User: The target is small ribosomal subunit protein bS20 from a Planctomycetota bacterium: MPNSASAKKRDRQNEKRRVRNKARKTELKTIAKKVERAINDGNRDEAEMLYRRYAKRLDQAQSCSVLHKNAANRHKSRMAGKLHASLQAS

The starting binder is a nanobody: QVQLVESGGGLVQAGDSLRLSCAASGRTDRIILMGWFRQAPGKERERVASIIISIDSIDYADSVKGRFTISRDNAKRTLYLQMNTLKPEDTAVYYCAAHVSSGPNYWGQGTQVTVSS

Co-folded model of the target and the binder:
Amino acid sequence: MPNSASAKKRDRQNEKRRVRNKARKTELKTIAKKVERAINDGNRDEAEMLYRRYAKRLDQAQSCSVLHKNAANRHKSRMAGKLHASLQAS
Amino acid sequence: QVQLVESGGGLVQAGDSLRLSCAASGRTDRIILMGWFRQAPGKERERVASIIISIDSIDYADSVKGRFTISRDNAKRTLYLQMNTLKPEDTAVYYCAAHVSSGPNYWGQGTQVTVSS
Repeated sequence: MPNSASAKKRDRQNEKRRVRNKARKTELKTIAKKVERAINDGNRDEAEMLYRRYAKRLDQAQSCSVLHKNAANRHKSRMAGKLHASLQAS
Repeated sequence: QVQLVESGGGLVQAGDSLRLSCAASGRTDRIILMGWFRQAPGKERERVASIIISIDSIDYADSVKGRFTISRDNAKRTLYLQMNTLKPEDTAVYYCAAHVSSGPNYWGQGTQVTVSS
């Protein structure tokens, strides 16, 4: 009996969660690219603002168990390093 | 505008500690990043340590991790660099730098640190 009512409900809920988590990960990738682009363009004000948004979204993903704490911290540290380096370029 | 004045440099022996200070004045409310840089004779200027003010994110060059500590006192508008376990390789002119929102980077005039064997 592979498709009891409980199993079908569980399958639908799993698919909704999977799609939601994928969307969250995609948003993180999109923001990360925007931060990197702002840094590369020399727009440090925008880069700093976008970094704050990125860090907030990483914290939210950690709270929702989309990301492990160590992964969220690594992403924050790596991107912050790029922003720190932009000061030297001027 | 922003003015940065470094102090605390000097001649010390290897293993000693020094604390550098950078006093910021002017429109410091728009500073978003601050950092310490150094330039040894014949070498390119390198970043030593920096902080993103709004989030207190700190980054260190690998060569100084564990030995140097950046900190700041917001009330005094002062950035510090505590330098422990100094090595002859740390000999350089040390500069304070600040990036101002929608503006240029500002640099101090530098302070000499000399570490003898």

How does it sit?

Advisor: It covers two helical stretches of the target, Arg44 to Arg52 and Ala80 to Ser86, plus the tail from Leu87 onward. CDR2 surrounds the target's His84 and reaches Glu48, CDR3 hydrogen-bonds to Arg44 and Asp45, and CDR1 and the framework lie against Leu87. Numbering is sequential along each chain, rather than by an antibody scheme. All structures and outcomes here are computed, with nothing measured. Each round is compared with the reference, the best design so far.

User: The first mutation is S54G, in CDR2. The serine hydrogen-bonds to the target's Glu48. What happens?

Advisor: Predicted affinity is about the same, so the start remains the reference. Glycine only grazes Glu48 and Arg52, suggesting that the bond contributes little.

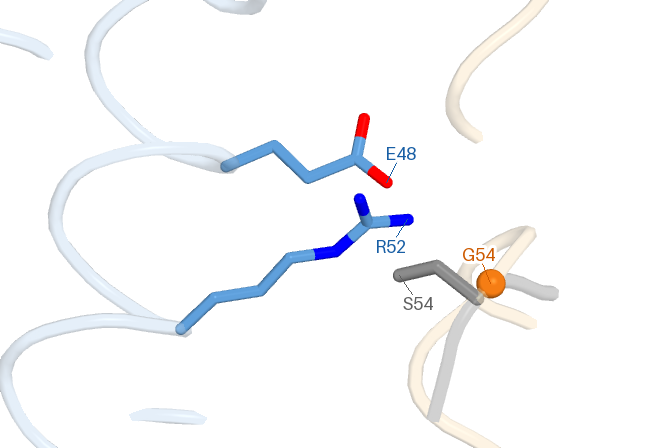
S54G beside target Glu48 and Arg52, with the old side chain gray, the new one orange and target residues blue. These views use one predicted model apiece and draw its polar contacts as dashes; the text follows the consensus of the predictions, so the two can differ.

User: And G35S, where a CDR1 glycine brushes the target's Leu87?

Advisor: It scores level with the reference. Serine bonds to the target's Gln88, but the pose shifts and the binder's His99 loses Arg44, perhaps cancelling the gain.

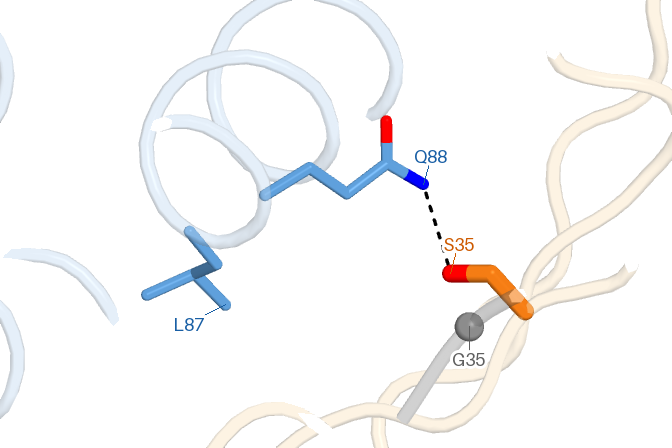
G35S with target Leu87 and Gln88.

User: What about S50H+I52Y+N105L? Ser50 bonds to the target's His84, Ile52 packs against Leu83 and His84, and Asn105 bonds to Arg44 and the Leu87 backbone.

Advisor: Computed binding goes down, and no reliable pose emerges. Two rings may crowd His84, though the three mutations cannot be separated.

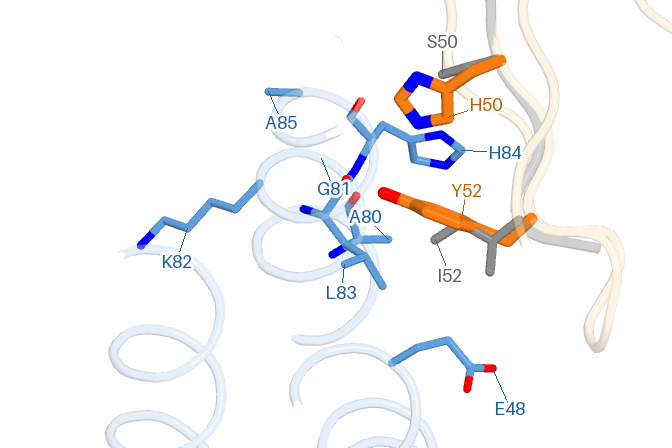
I52Y and S50H laid onto the earlier pose, near target Leu83 and His84.

User: Suppose that same isoleucine alone changes, with I52S?

Advisor: The design scores much as before. Serine trades the packing for a hydrogen bond to the target's Glu48, apparently an even exchange.

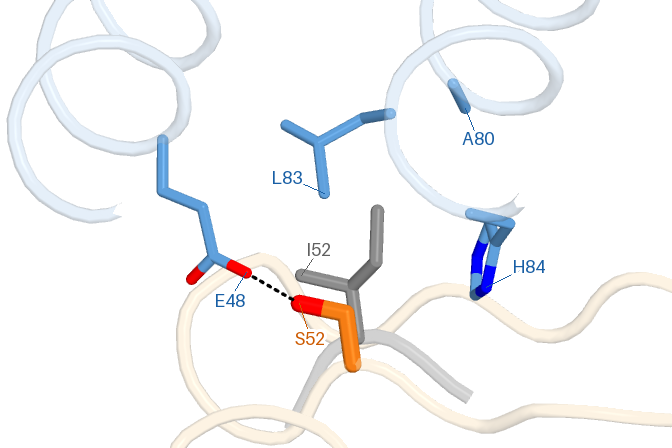
I52S with target Glu48, Leu83 and His84.

User: Next is I52L+S54R+S57N, all in CDR2. Ile52 lies against the target's Leu83 and His84, Ser54 bonds to Glu48, and Ser57 to His84.

Advisor: Predicted affinity increases, and this becomes the reference. Leu52 and Asn57 keep their predecessors' contacts, while Arg54 forms salt bridges with the target's Asp45 and Glu48, although the binder's Ser102 releases Asp45. A long, positive side chain suits that acidic pair, but its contribution is not isolated.

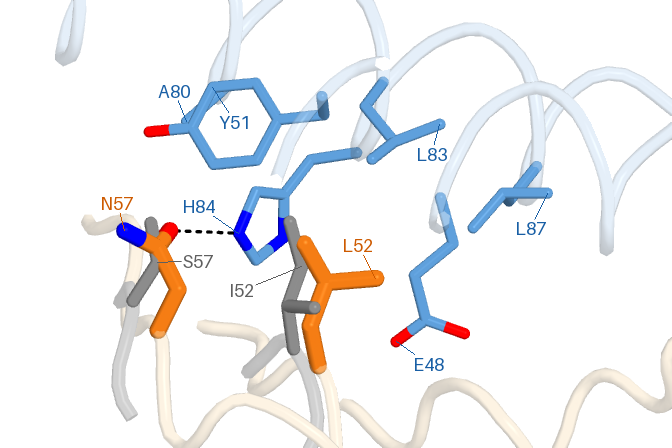
I52L and S57N with target Tyr51, Leu83 and His84.

User: Does reverting with N57S matter? The asparagine hydrogen-bonds to the target's His84.

Advisor: Computed binding hardly moves, and Asn57 stays. Serine makes the same bonds, so the previous gain probably comes from Leu52, Arg54 or both.

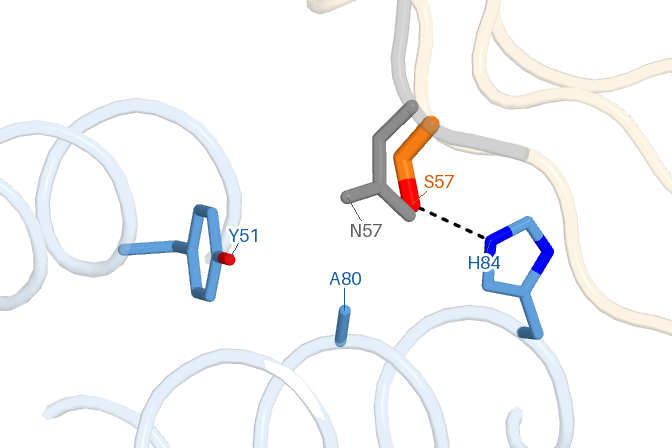
N57S with target Tyr51, Ala80 and His84.

User: How does I51Q+N57T+N105S fare? Ile51 skims the target's His84, Asn57 bonds to it, and Asn105 now only brushes Arg44, Leu87 and Gln88.

Advisor: It scores below the reference. Gln51 stays peripheral, Thr57 keeps the bonds and adds the target's Ala80, and Ser105 has no lasting contact. These contacts leave the cause unclear.

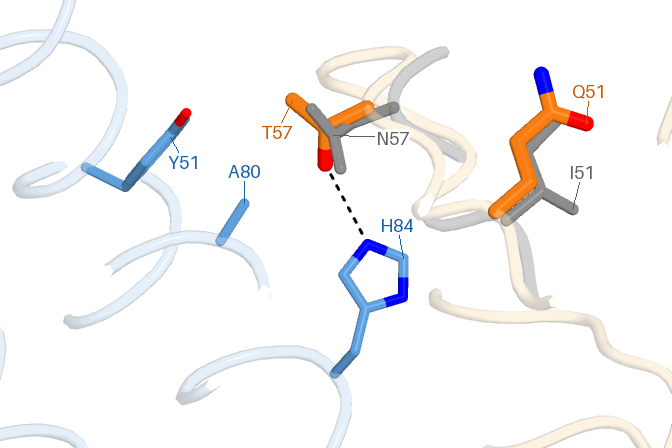
N57T and I51Q with target Tyr51, Ala80 and His84.

User: What does S50F do? The serine hydrogen-bonds to the target's His84.

Advisor: Predicted affinity decreases sharply, with no dependable pose. Phenylalanine cannot make that bond and is probably too large. Histidine here also belonged to a weaker design, consistent with a tight space.

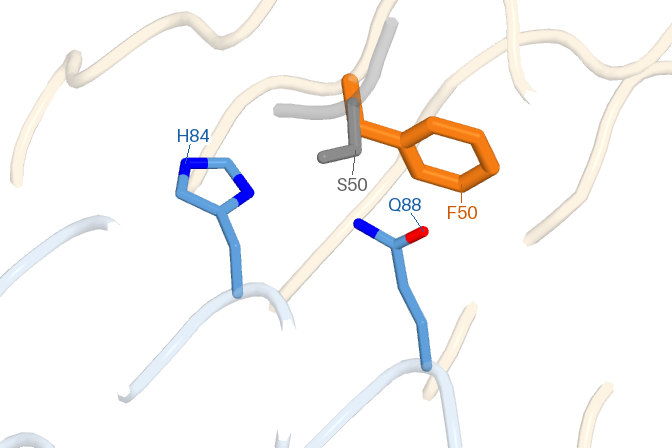
S50F with target His84 and Gln88.

User: Now I32F+L33Y+R54Y. In CDR1, Ile32 packs on the target's Arg44 and Leu33 on His84 and Leu87, while Arg54 pairs with Asp45 and Glu48.

Advisor: The modelled interface deteriorates. Phe32 adds Glu48 and Leu87, but Tyr33 loses His84, and Tyr54 rests on Glu48 and Arg52 without salt bridges. Losing the charge pairing is one plausible cause.

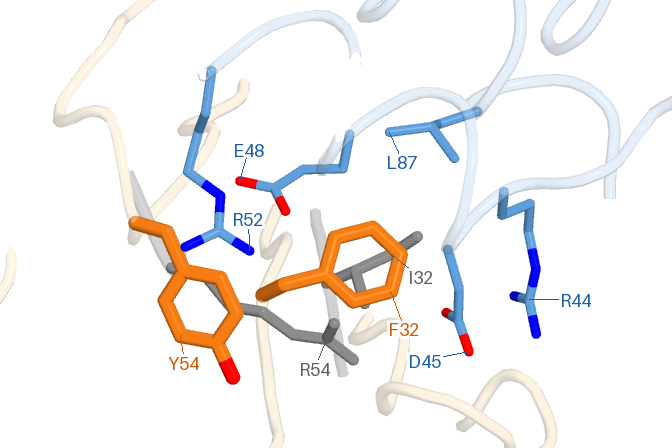
I32F and R54Y with target Arg44, Asp45, Glu48, Arg52 and Leu87.

User: And S101L, in CDR3? The serine makes only glancing contact with the target's Arg44 and Asp45.

Advisor: Computed binding goes down. Leucine presses against Asp45, where it may shield the carboxylate from water without offering a hydrogen bond.

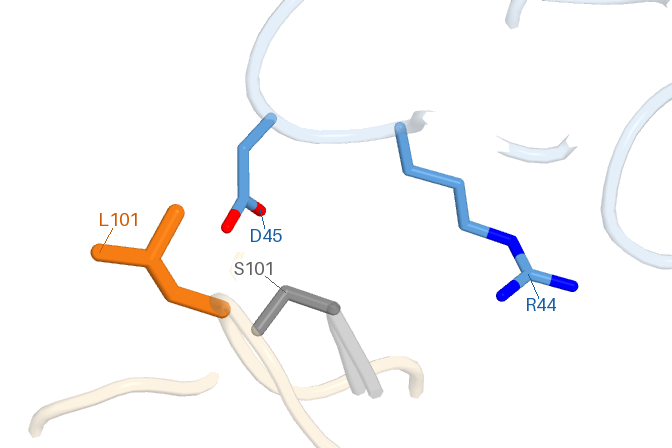
S101L with target Arg44 and Asp45.

User: What about H99L, also in CDR3? The histidine now lies against the target's Leu87 and bonds to its backbone.

Advisor: The modelled interface improves, making this the new reference. Leu99 packs on the target's Arg44 and Ser86. The binder's Ala97 picks up Leu87, and its framework Phe37 and Arg45 reach Ala89. Leucine may let the tail settle more snugly.

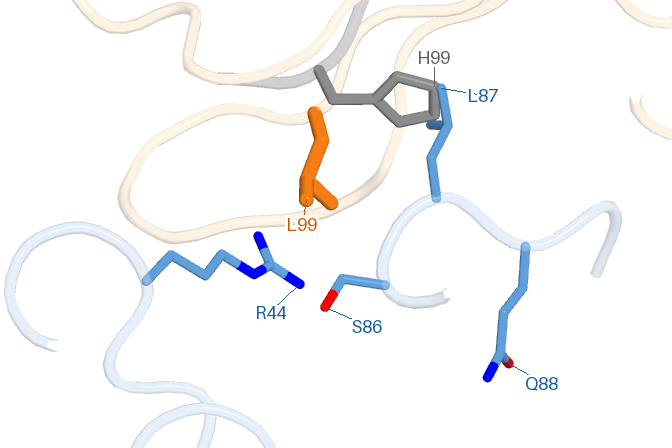
H99L with target Arg44, Ser86, Leu87 and Gln88.

User: How does N57T do on its own, replacing the asparagine that bonds to the target's His84?

Advisor: Predicted affinity decreases. Threonine retains the bonds and touches Ala80, but the binder's Leu33 loses His84 and Phe37 loses Leu87, while other contacts form. Since serine is tolerated, threonine's branch may disturb the fit.

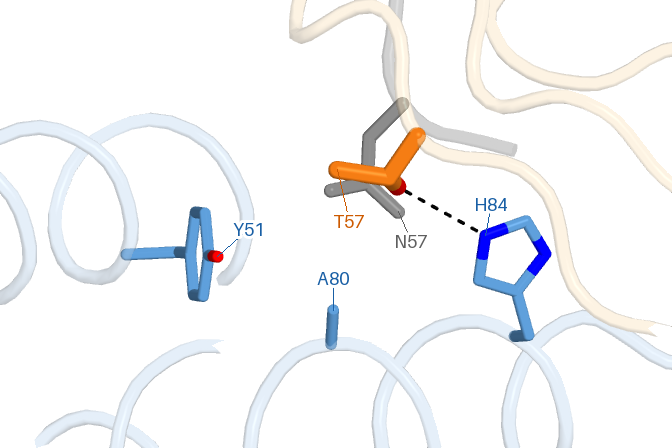
N57T with target Tyr51, Ala80 and His84.

User: Then L52D+I55L+N57E? Leu52 packs on the target's Leu83 and His84, Ile55 on Glu48, Tyr51 and Arg52, and Asn57 bonds to His84.

Advisor: This scores far below the reference and has no trustworthy pose. Two new acids near the target's Glu48 and nonpolar Leu83 could be costly, though no single mutation can be blamed.

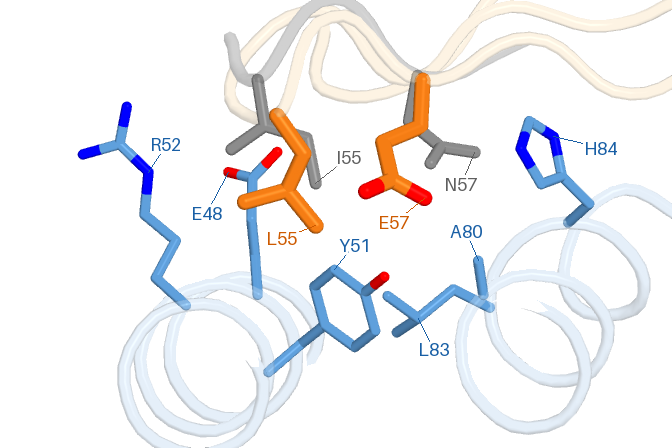
I55L and N57E laid onto the earlier pose, near target Glu48, Tyr51 and His84.

User: What of N105Q, in CDR3? The asparagine just grazes the target's Leu87 and Gln88.

Advisor: Computed binding goes up, and the reference takes on Gln105. It packs against Leu87 and hydrogen-bonds to the Gln88 backbone, probably because an extra methylene brings the amide within reach. The binder's Leu33 also gains Ser86.

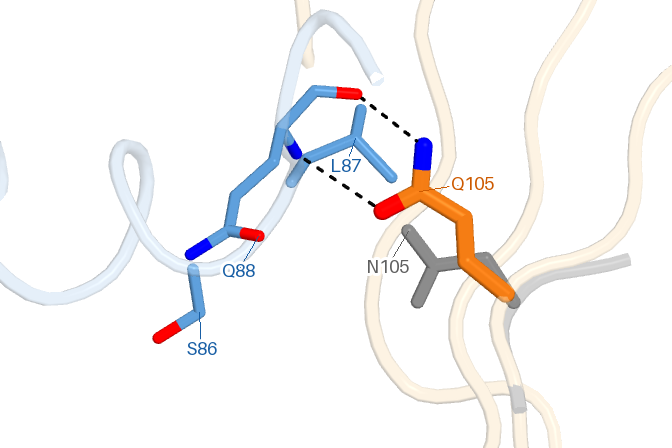
N105Q with target Ser86, Leu87 and Gln88.

User: Next, L33M+R54Y+L99F. Leu33 touches the target's His84, Ser86 and Leu87, Arg54 pairs with Asp45 and Glu48, and Leu99 meets Arg44 and Ser86.

Advisor: Predicted affinity decreases steeply, and the pose becomes uncertain. Both designs carrying Tyr54 fall behind, which fits a role for the salt bridges, but both carry other mutations too.

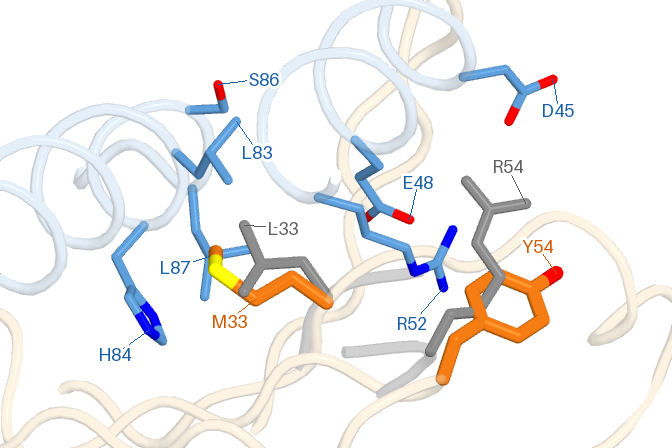
L33M and R54Y laid onto the earlier pose, near target Asp45, Glu48, His84 and Leu87.

User: And D59Q, where a CDR2 aspartate rests against the target's His84?

Advisor: Computed binding is essentially unchanged, so Asp59 stays. Glutamine keeps that contact and bonds to the target's Ser77 backbone, while the binder's Ile55 loses Glu48. The negative charge seems dispensable.

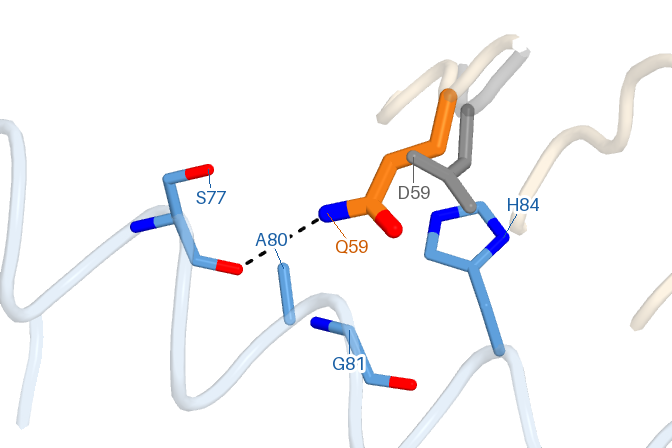
D59Q with target Ser77 and His84.

User: How about I51K+A97Y+A98S? Ile51 brushes the target's His84, while in CDR3 Ala97 packs on Leu87 and Ala98 skims it.

Advisor: The modelled interface deteriorates badly. Lys51 stays marginal, Tyr97 only grazes the target's Gln88, and Ser98 makes no stable contact. The binder's Phe37 loses Leu87 and Ala89. Tyrosine may displace the tail, or the other mutations may disturb the nanobody's fold.

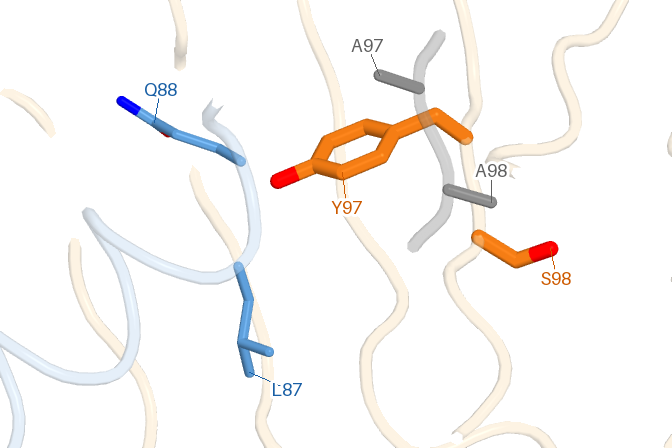
A97Y and A98S with target Leu87 and Gln88.

User: What happens with L33A? The leucine spans the target's His84, Ser86 and Leu87.

Advisor: It scores on a par with the reference, which stands. Alanine keeps only Leu87, and the binder's Leu99 now touches that residue too, perhaps compensating.

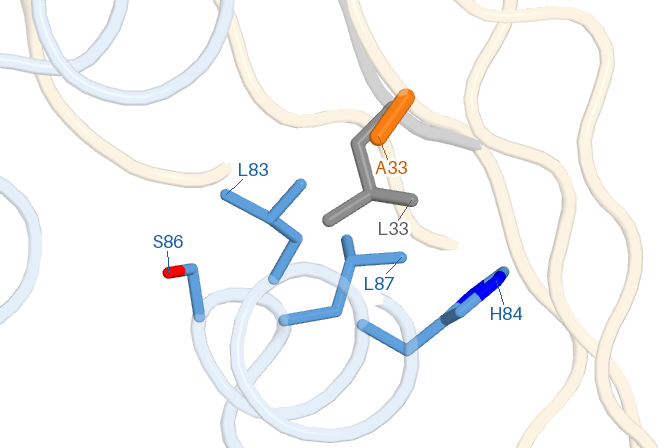
L33A with target His84, Ser86 and Leu87.

User: Which design is best overall?

Advisor: The one carrying I52L+S54R+S57N+H99L+N105Q, which scores far above the start and has a confidently predicted interface: QVQLVESGGGLVQAGDSLRLSCAASGRTDRIILMGWFRQAPGKERERVASILIRIDNIDYADSVKGRFTISRDNAKRTLYLQMNTLKPEDTAVYYCAALVSSGPQYWGQGTQVTVSS

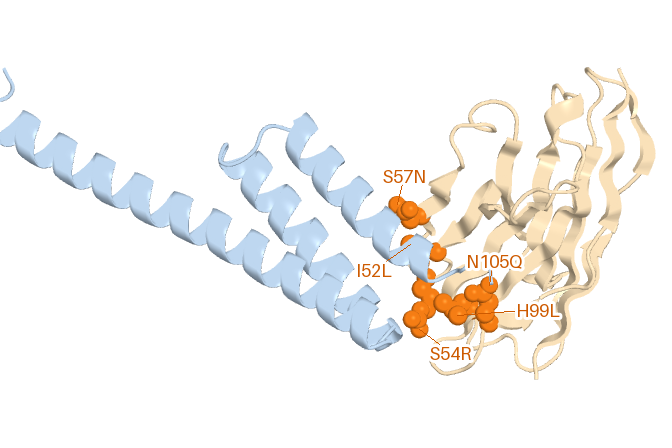
The final complex, with the target pale blue, the binder pale orange and side chains that differ from the start as orange spheres.

User: So what does this target want from a binder?

Advisor: The predictions favor three features. The target's His84 suits compact polar neighbors, serine at binder position 50 and asparagine or serine at 57, with Leu52 packing alongside. The target's Asp45 and Glu48 appear to suit arginine at 54, though that mutation never comes alone. The stretch from Ser86 to Ala89 favors close packing from the binder's Phe37, Ala97 and Leu99, with Gln105 reaching its backbone. Binder positions 33 and 59 tolerate some change.

The predictions argue against phenylalanine at 50, threonine at 57 and leucine at 101. Less certainly, because they come in combinations, they also disfavor acids at 52 and 57 and aromatic rings at 54, 97 and 99.